# Side-chain recognition between a nanobody and an SCP2 domain protein

The target was an SCP2 sterol-binding domain-containing protein from a Pseudomonadota bacterium.

Target sequence: MMILFIIMNDRAIKFMTKPLKVIPPWMQGAGLGLFLGHVVENSPDFKERLEEIDDKYFLFVATDVEQQFYLHIKDNAIKVKLHHPDPPNVTMKGEFSILMGLMTRKVDPDTVFFSRKLEISGDTATALCFKNILDSIE

Starting nanobody (VHH): QVQLQESGGGLVQAGGSLRLSCAASGSIISTNDVGWYRQAPGKEREFVAAILSSGITYYADSVKGRFTISRDNAKNTVYLQMNSLKPEDTAVYYCAVWIREDRRRLYWGQGTQVTVSS

Residues are numbered sequentially along each chain, not by an antibody scheme. The site on the target combined a largely nonpolar patch, around Phe114, Thr124 and Leu128, with a polar region that included Arg49, Asp110, Lys131, Asn132 and Asp135. The starting binder covered the patch mainly with CDR2 and its framework, while CDR1 and CDR3 met the polar region.

All structures were computed, and every gain or loss of binding was predicted rather than measured. Each design was made from, and compared with, the best one so far, called the template.

## 1. I29F/W98Y/I99V/R103G

In the binder's CDR3, Trp98 lay against target Leu128 and Asn132, while Arg103 formed a salt bridge with target Asp45 and a backbone hydrogen bond to target Arg49. Binder Ile29 and Ile99 made no lasting contact.

In the model, the variant looked like a better binder than the starting nanobody, and it became the template. Tyr98 kept the tryptophan's partners and added target Cys129. Gly103 gave up Asp45 but retained the backbone bond, while Phe29 and Val99 stayed out of contact. The salt bridge was apparently dispensable, although no single swap could be credited.

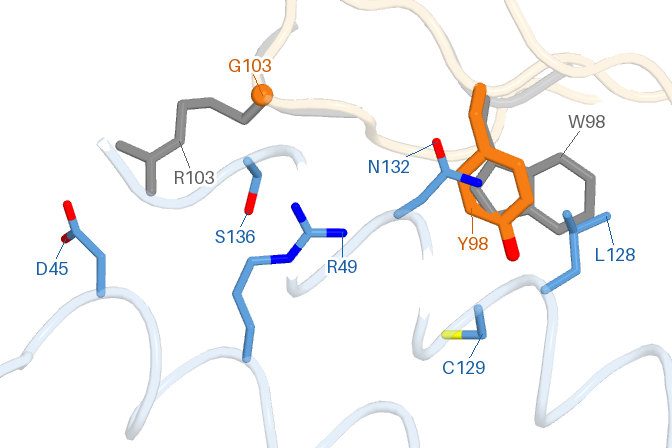
W98Y and R103G near target Asp45, Arg49, Leu128 and Asn132, with old side chains in gray, new ones in orange and target residues in blue. These views use one predicted model apiece and draw its polar contacts as dashes; the description keeps to bonds found in a majority of the models.

## 2. S54H/Y58L/G103Q/R104Y

In the binder's CDR2, Ser54 grazed target Asp110, and Tyr58 rested on target Phe114 and Thr124. Binder Gly103 and Arg104 made backbone bonds to target Arg49. Arg104 also paired with target Asp135 and lay along Asn132 and Ser136.

The variant was predicted to bind more strongly, and all four swaps were carried forward. His54 hydrogen-bonded to the backbone of target Asp110, while Leu58 and Gln103 preserved the earlier contacts. Tyr104 kept the packing without the salt bridge, and binder Arg100 lost its bridge to Asp110. Gains in CDR2 may have outweighed these losses.

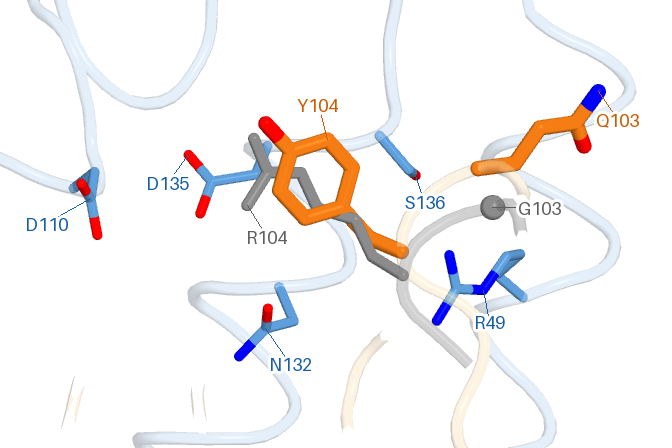
R104Y and G103Q beside target Arg49, Asp110, Asn132 and Asp135.

## 3. L58T/Y104D

Binder Leu58 touched target Phe114 and Thr124, and binder Tyr104 covered target Asn132, Asp135 and Ser136.

Under L58T/Y104D, predicted binding was far worse, and the template stayed. No reliable pose emerged, so any explanation rests on chemistry alone. Asp104 would have brought a negative charge close to target Asp135, and threonine offered the patch less nonpolar surface than leucine.

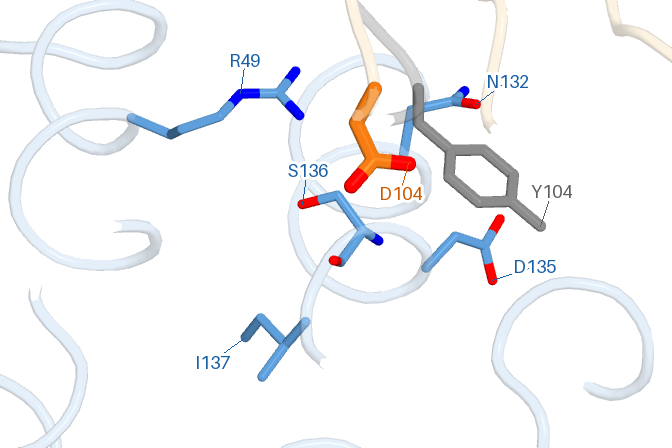
Y104D laid onto the template's pose, near target Arg49, Asn132 and Asp135.

## 4. D33N/Y98E/Q103G/Y104Q

Asp33, in the binder's CDR1, made a salt bridge with target Lys131 and a hydrogen bond to Asn132. Binder Tyr98 and Tyr104 lay along the target between Leu128 and Ser136, and binder Gln103 made a backbone bond to target Arg49.

The computed effect was to reduce binding greatly, and the swaps were dropped. The complex could not be modelled with confidence. Neutralizing the partner of Lys131 and putting a carboxylate beside Leu128 were both plausible causes.

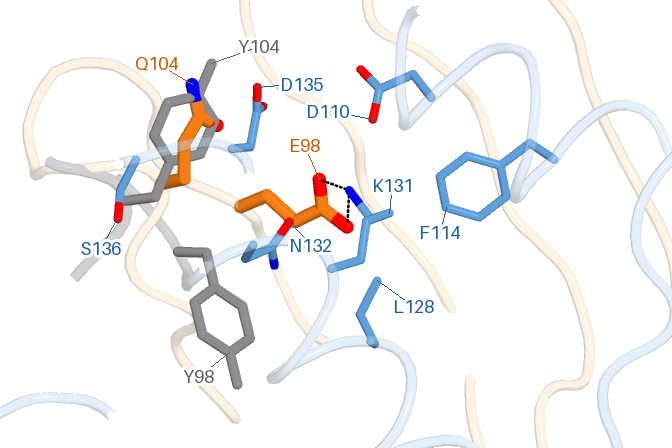
Y98E and Y104Q with target Leu128, Lys131, Asn132 and Asp135.

## 5. L52V/L58I/Y98Q/Y104R

Binder Leu52 and Leu58 both leaned on target Phe114. Binder Tyr98 contacted target Leu128, Cys129 and Asn132, and binder Tyr104 sat against target Asn132, Asp135 and Ser136.

Predicted affinity was far lower than that of the template, which was retained. The model gave no dependable placement. Losing the ring at position 98 may have cost packing, and the β-branched valine and isoleucine may have fitted Phe114 poorly.

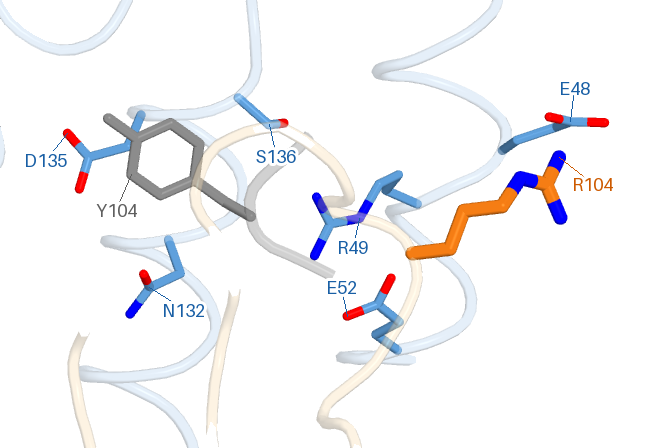
Y104R superimposed on the template's pose, near target Arg49, Asn132 and Asp135.

## 6. H54S/Y104R

Both swaps restored starting residues. Binder His54 had bonded to the backbone of target Asp110, and binder Tyr104 had rested on target Asn132, Asp135 and Ser136.

The variant looked like a better binder in the prediction and became the template. Arg104 formed salt bridges with target Asp110 and Asp135 and a hydrogen bond to Asn132. Binder Arg100 regained Asp110, binder Ile56 met target Phe114, and Ser54 only brushed Asp110. Arginine's broad, charged guanidinium group probably suited the acidic pair better than tyrosine did, despite target Lys131 nearby. Since design 5 also carried Y104R, its loss more likely came from the other swaps.

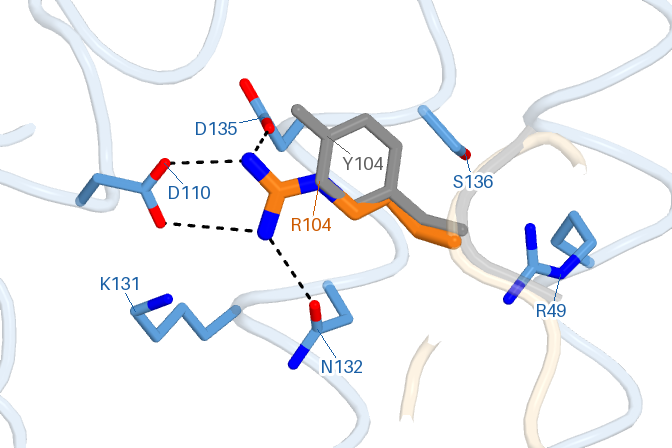
Y104R among target Asp110, Lys131, Asn132 and Asp135.

## 7. D33K/S53A/L58N/R104V

Binder Asp33 paired with target Lys131, and binder Arg104 with target Asp110 and Asp135. In CDR2, Ser53 skimmed target Asp110 and Leu58 lay on the nonpolar patch.

The variant was expected to bind far less strongly and was set aside. No convincing pose was found. Lys33 would have faced a like charge, Val104 could form no salt bridges, and Asn58 put an amide beside target Phe114. Any of these could have contributed.

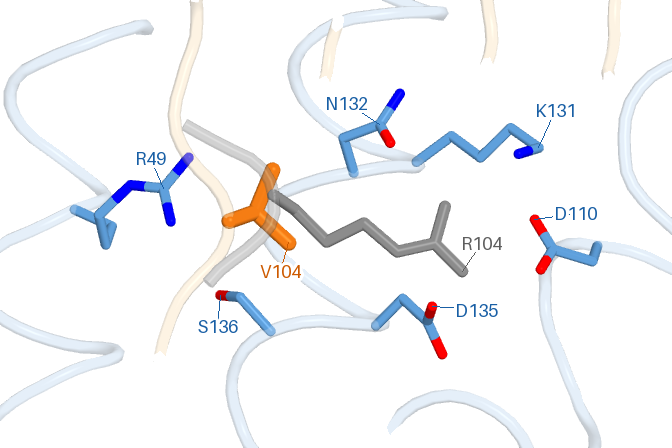
R104V placed on the template's pose, near target Asp110, Asn132 and Asp135.

## 8. Y98W/Q103G

Binder Tyr98 touched target Leu128, Cys129 and Asn132, whereas binder Gln103 contributed only its backbone bond to target Arg49.

What the pair did, in the model, was boost binding, and both swaps entered the template. Trp98 lay on Leu128 and Asn132, and Gly103 kept the backbone bond. No new contact explained the gain. Because design 1 had improved with the opposite swap at position 98, glycine at 103 was the common feature, perhaps through the backbone freedom it allows.

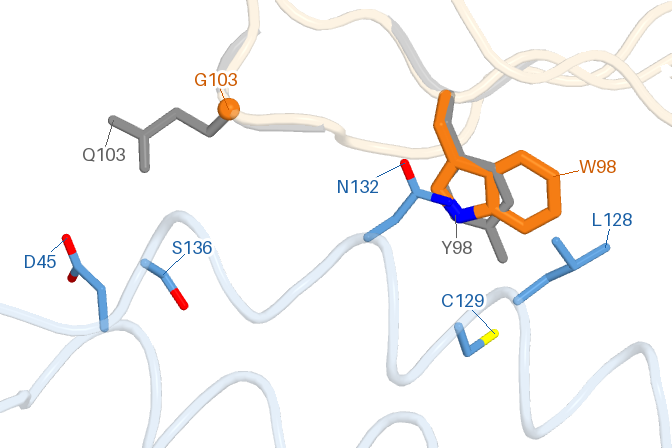
Y98W and Q103G near target Asp45, Leu128, Cys129 and Asn132.

## 9. G103N/R104K

Binder Gly103 made its backbone bond to target Arg49, while binder Arg104 bridged target Asp110 and Asp135 and hydrogen-bonded to Asn132.

Computed affinity was lower than the template's, and neither swap was kept. Lys104 preserved the salt bridges but lacked the hydrogen bond to Asn132, and both new residues touched target Ser136. Charge alone therefore seemed not to reproduce arginine's role, although the loss of glycine could also have mattered.

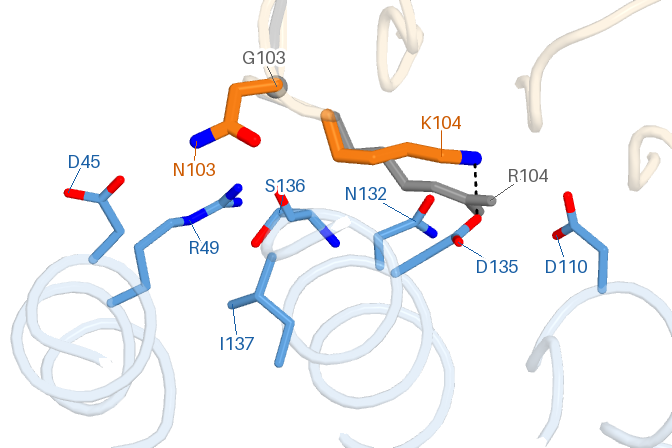
R104K and G103N with target Asp110, Asn132, Asp135 and Ser136.

## 10. L52Q/R104H

Binder Leu52 rested on target Phe114, and binder Arg104 engaged target Asp110, Asn132 and Asp135.

With these swaps, modelled binding was far worse, and the template stood. The binder's position was uncertain. Histidine, shorter than arginine and mostly neutral, was unlikely to span the aspartates, and glutamine was probably a poorer neighbor for the phenyl ring.

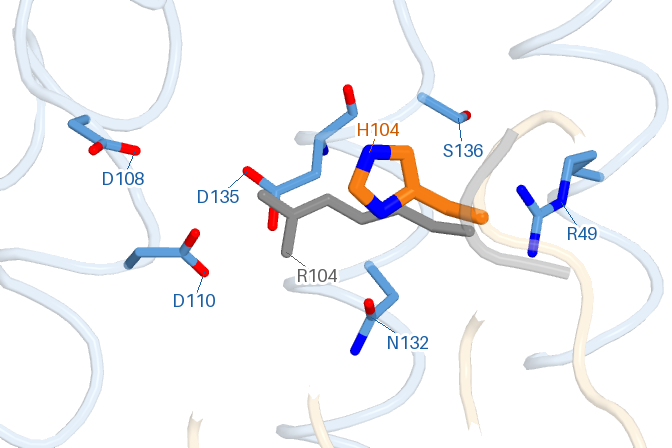
R104H near target Asp108, Asp110, Asn132 and Asp135.

## 11. A50Q/L52D/S53T/S54D

All four swaps fell in the binder's CDR2. Leu52 lay against target Phe114, while Ala50 made only glancing contact with target Leu128, as did Ser53 and Ser54 with target Asp110.

The variant looked like a far worse binder in the model and was discarded. Gln50 and the binder's framework gained packing around target Ala125 and Leu128, but Asp52 scarcely reached Phe114. Thr53 and Asp54 held no steady contact, and binder Asp33 lost its hydrogen bond to target Asn132. The likely costs were reduced cover of Phe114 and added negative charge near Asp110.

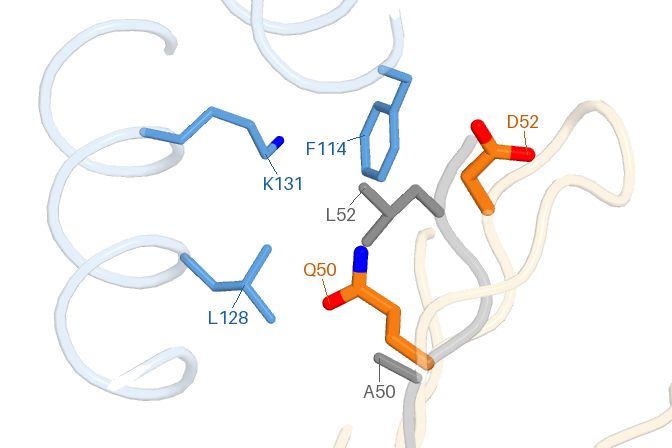
L52D and A50Q beside target Phe114, Leu128 and Lys131.

## 12. S53R/L58V/R100H/G103W

Target Asp110 formed a salt bridge with binder Arg100 and lightly touched binder Ser53. Binder Leu58 covered target Phe114 and Thr124, and binder Gly103 bonded to target Arg49.

The variant was predicted to bind far less strongly and was not adopted. Arg53 took over the bridge that His100 lost, Val58 kept leucine's partners, and Trp103 reached target Asp45 and Ser136. Binder Arg104, however, lost its hydrogen bond to target Asn132. A bulky neighbor may have disturbed it, but the contacts did not explain so large a drop.

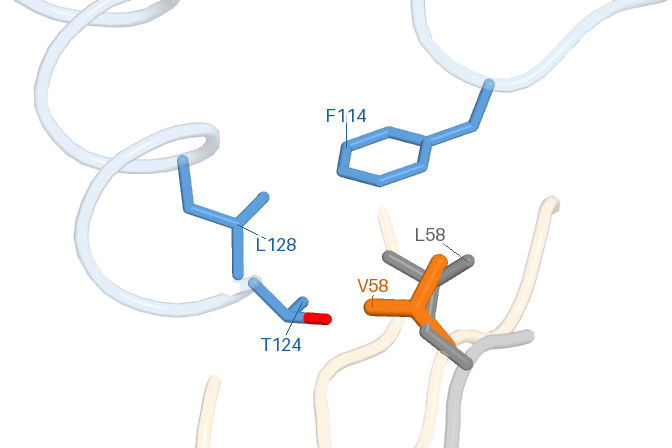
L58V against target Phe114, Thr124 and Leu128.

## 13. S53R/W98F/G103Y/R104S

Binder Ser53 lay just within reach of target Asp110, and binder Trp98 sat on target Leu128 and Asn132. Further along CDR3, Gly103 bonded to target Arg49 and Arg104 held the target's acidic pair.

The predicted result was a steep reduction in binding, so the template remained. Arg53 paired with Asp110, Phe98 kept the tryptophan's partners, and Tyr103 added packing and a hydrogen bond to the backbone of target Phe46. These additions apparently could not repay the salt bridges and the Asn132 hydrogen bond that Ser104 lacked.

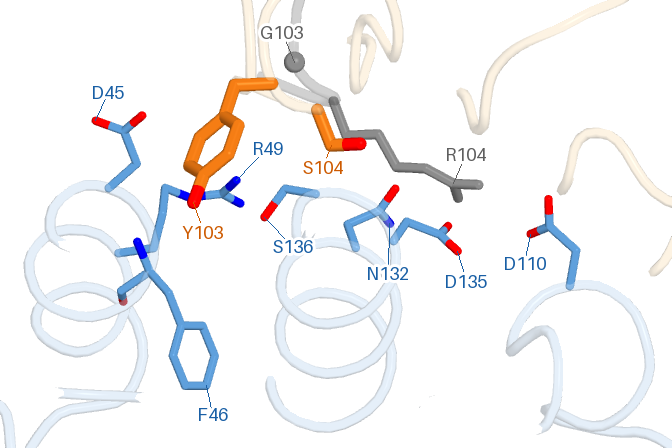
R104S and G103Y with target Asp45, Phe46, Arg49, Asp110 and Asp135.

## 14. I56L/L58G/W98I/R100F

Binder Ile56 and Leu58 both contacted target Phe114. In CDR3, Trp98 covered target Leu128 and Asn132, and Arg100 paired with target Asp110.

Expected affinity fell far below the template's, and the swaps were rejected. There was no trustworthy pose to inspect. Gly58 and Ile98 would both have removed packing surface, and Phe100 could not have kept the salt bridge.

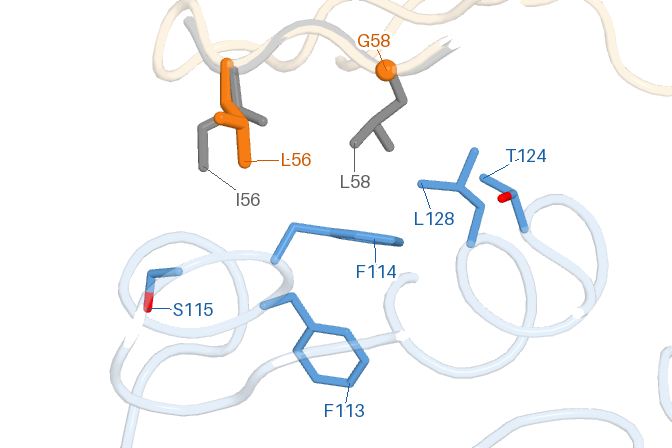
L58G and I56L laid onto the template's pose, near target Phe114, Thr124 and Leu128.

## 15. W98Q/R104T

Binder Trp98 and Arg104 both pressed on target Asn132, the former also reaching target Leu128 and the latter target Asp110 and Asp135.

Under W98Q/R104T, computed binding was far worse, and the template was unchanged. The model settled on no clear arrangement. Removing the ring and the charge together probably left CDR3 little purchase on this target helix.

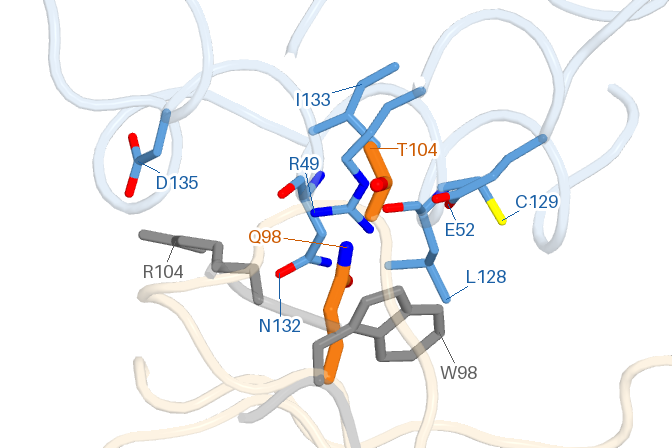
R104T and W98Q overlaid on the template's pose, near target Leu128, Asn132 and Asp135.

## 16. W98A/G103R

Binder Trp98 lay over target Leu128 and Asn132, and binder Gly103 made the backbone bond to target Arg49.

The variant was modelled as a far worse binder, with no reliable pose, and was not kept. The starting nanobody had accommodated Arg103, so cutting the indole ring back to a methyl group was the likelier cause, though it was not tested alone.

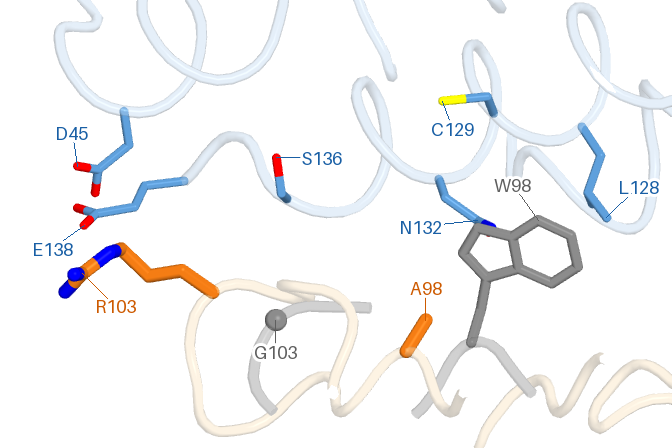
G103R and W98A near target Asp45, Leu128, Asn132 and Ser136.

## 17. D33N/I56L/L58S/W98N

Binder Asp33 engaged target Lys131 and Asn132, binder Ile56 and Leu58 touched target Phe114, and binder Trp98 rested on target Leu128 and Asn132.

The variant was predicted to bind far more weakly and was dropped. It could not be placed with confidence. Small polar residues at 58 and 98 probably left nonpolar target surface uncovered, while Asn33 lacked the charge to pair with Lys131.

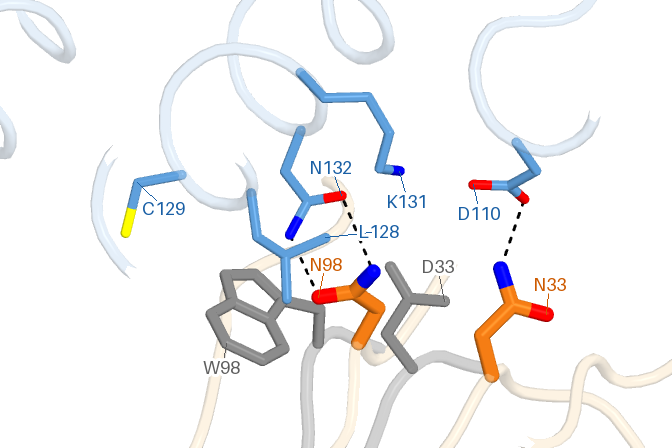
W98N and D33N beside target Asp110, Leu128, Lys131 and Asn132.

## The best design

Design 8 was the best overall, with a confidently modelled interface and far better predicted binding than the start. Its net swaps were I29F/Y58L/I99V/R103G.

Final sequence: QVQLQESGGGLVQAGGSLRLSCAASGSIFSTNDVGWYRQAPGKEREFVAAILSSGITLYADSVKGRFTISRDNAKNTVYLQMNSLKPEDTAVYYCAVWVREDGRRLYWGQGTQVTVSS

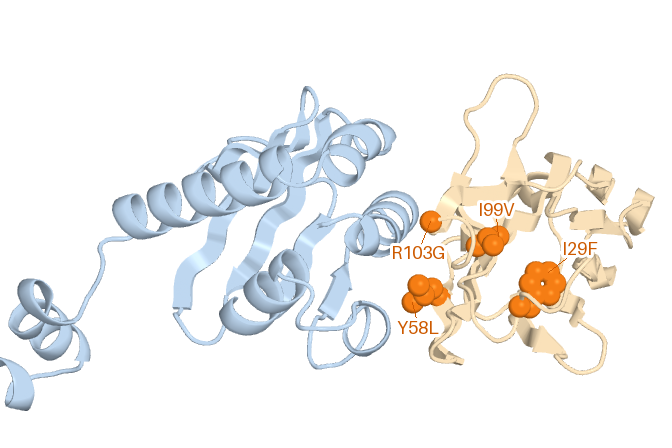
The whole final complex, with the target in pale blue, the binder in pale orange and side chains that differ from the start as orange spheres.

## What the target wants from a binder

Because swaps always came in groups, the preferences at single positions are inferences. In the binder's CDR3, the predictions favored arginine at 104, which joined target Asp110, Asp135 and Asn132, although tyrosine was tolerated there. They favored a large aromatic residue at 98, tryptophan or tyrosine, over target Leu128. Glycine sufficed at 103, where the lasting contact was a backbone bond. Binder Arg100 and Asp33 completed the charge pairing, opposite target Asp110 and Lys131 respectively.

In CDR2, the predictions favored nonpolar side chains around target Phe114, namely Leu52, Ile56 and Leu58. They disfavored designs with polar or very small residues at 52 or 58, a nonaromatic residue at 98, a short or acidic one at 104, or no acid at 33. Extra contacts from Arg53 or a bulky residue at 103 did not rescue predicted binding in designs that weakened the bonds made by Arg104.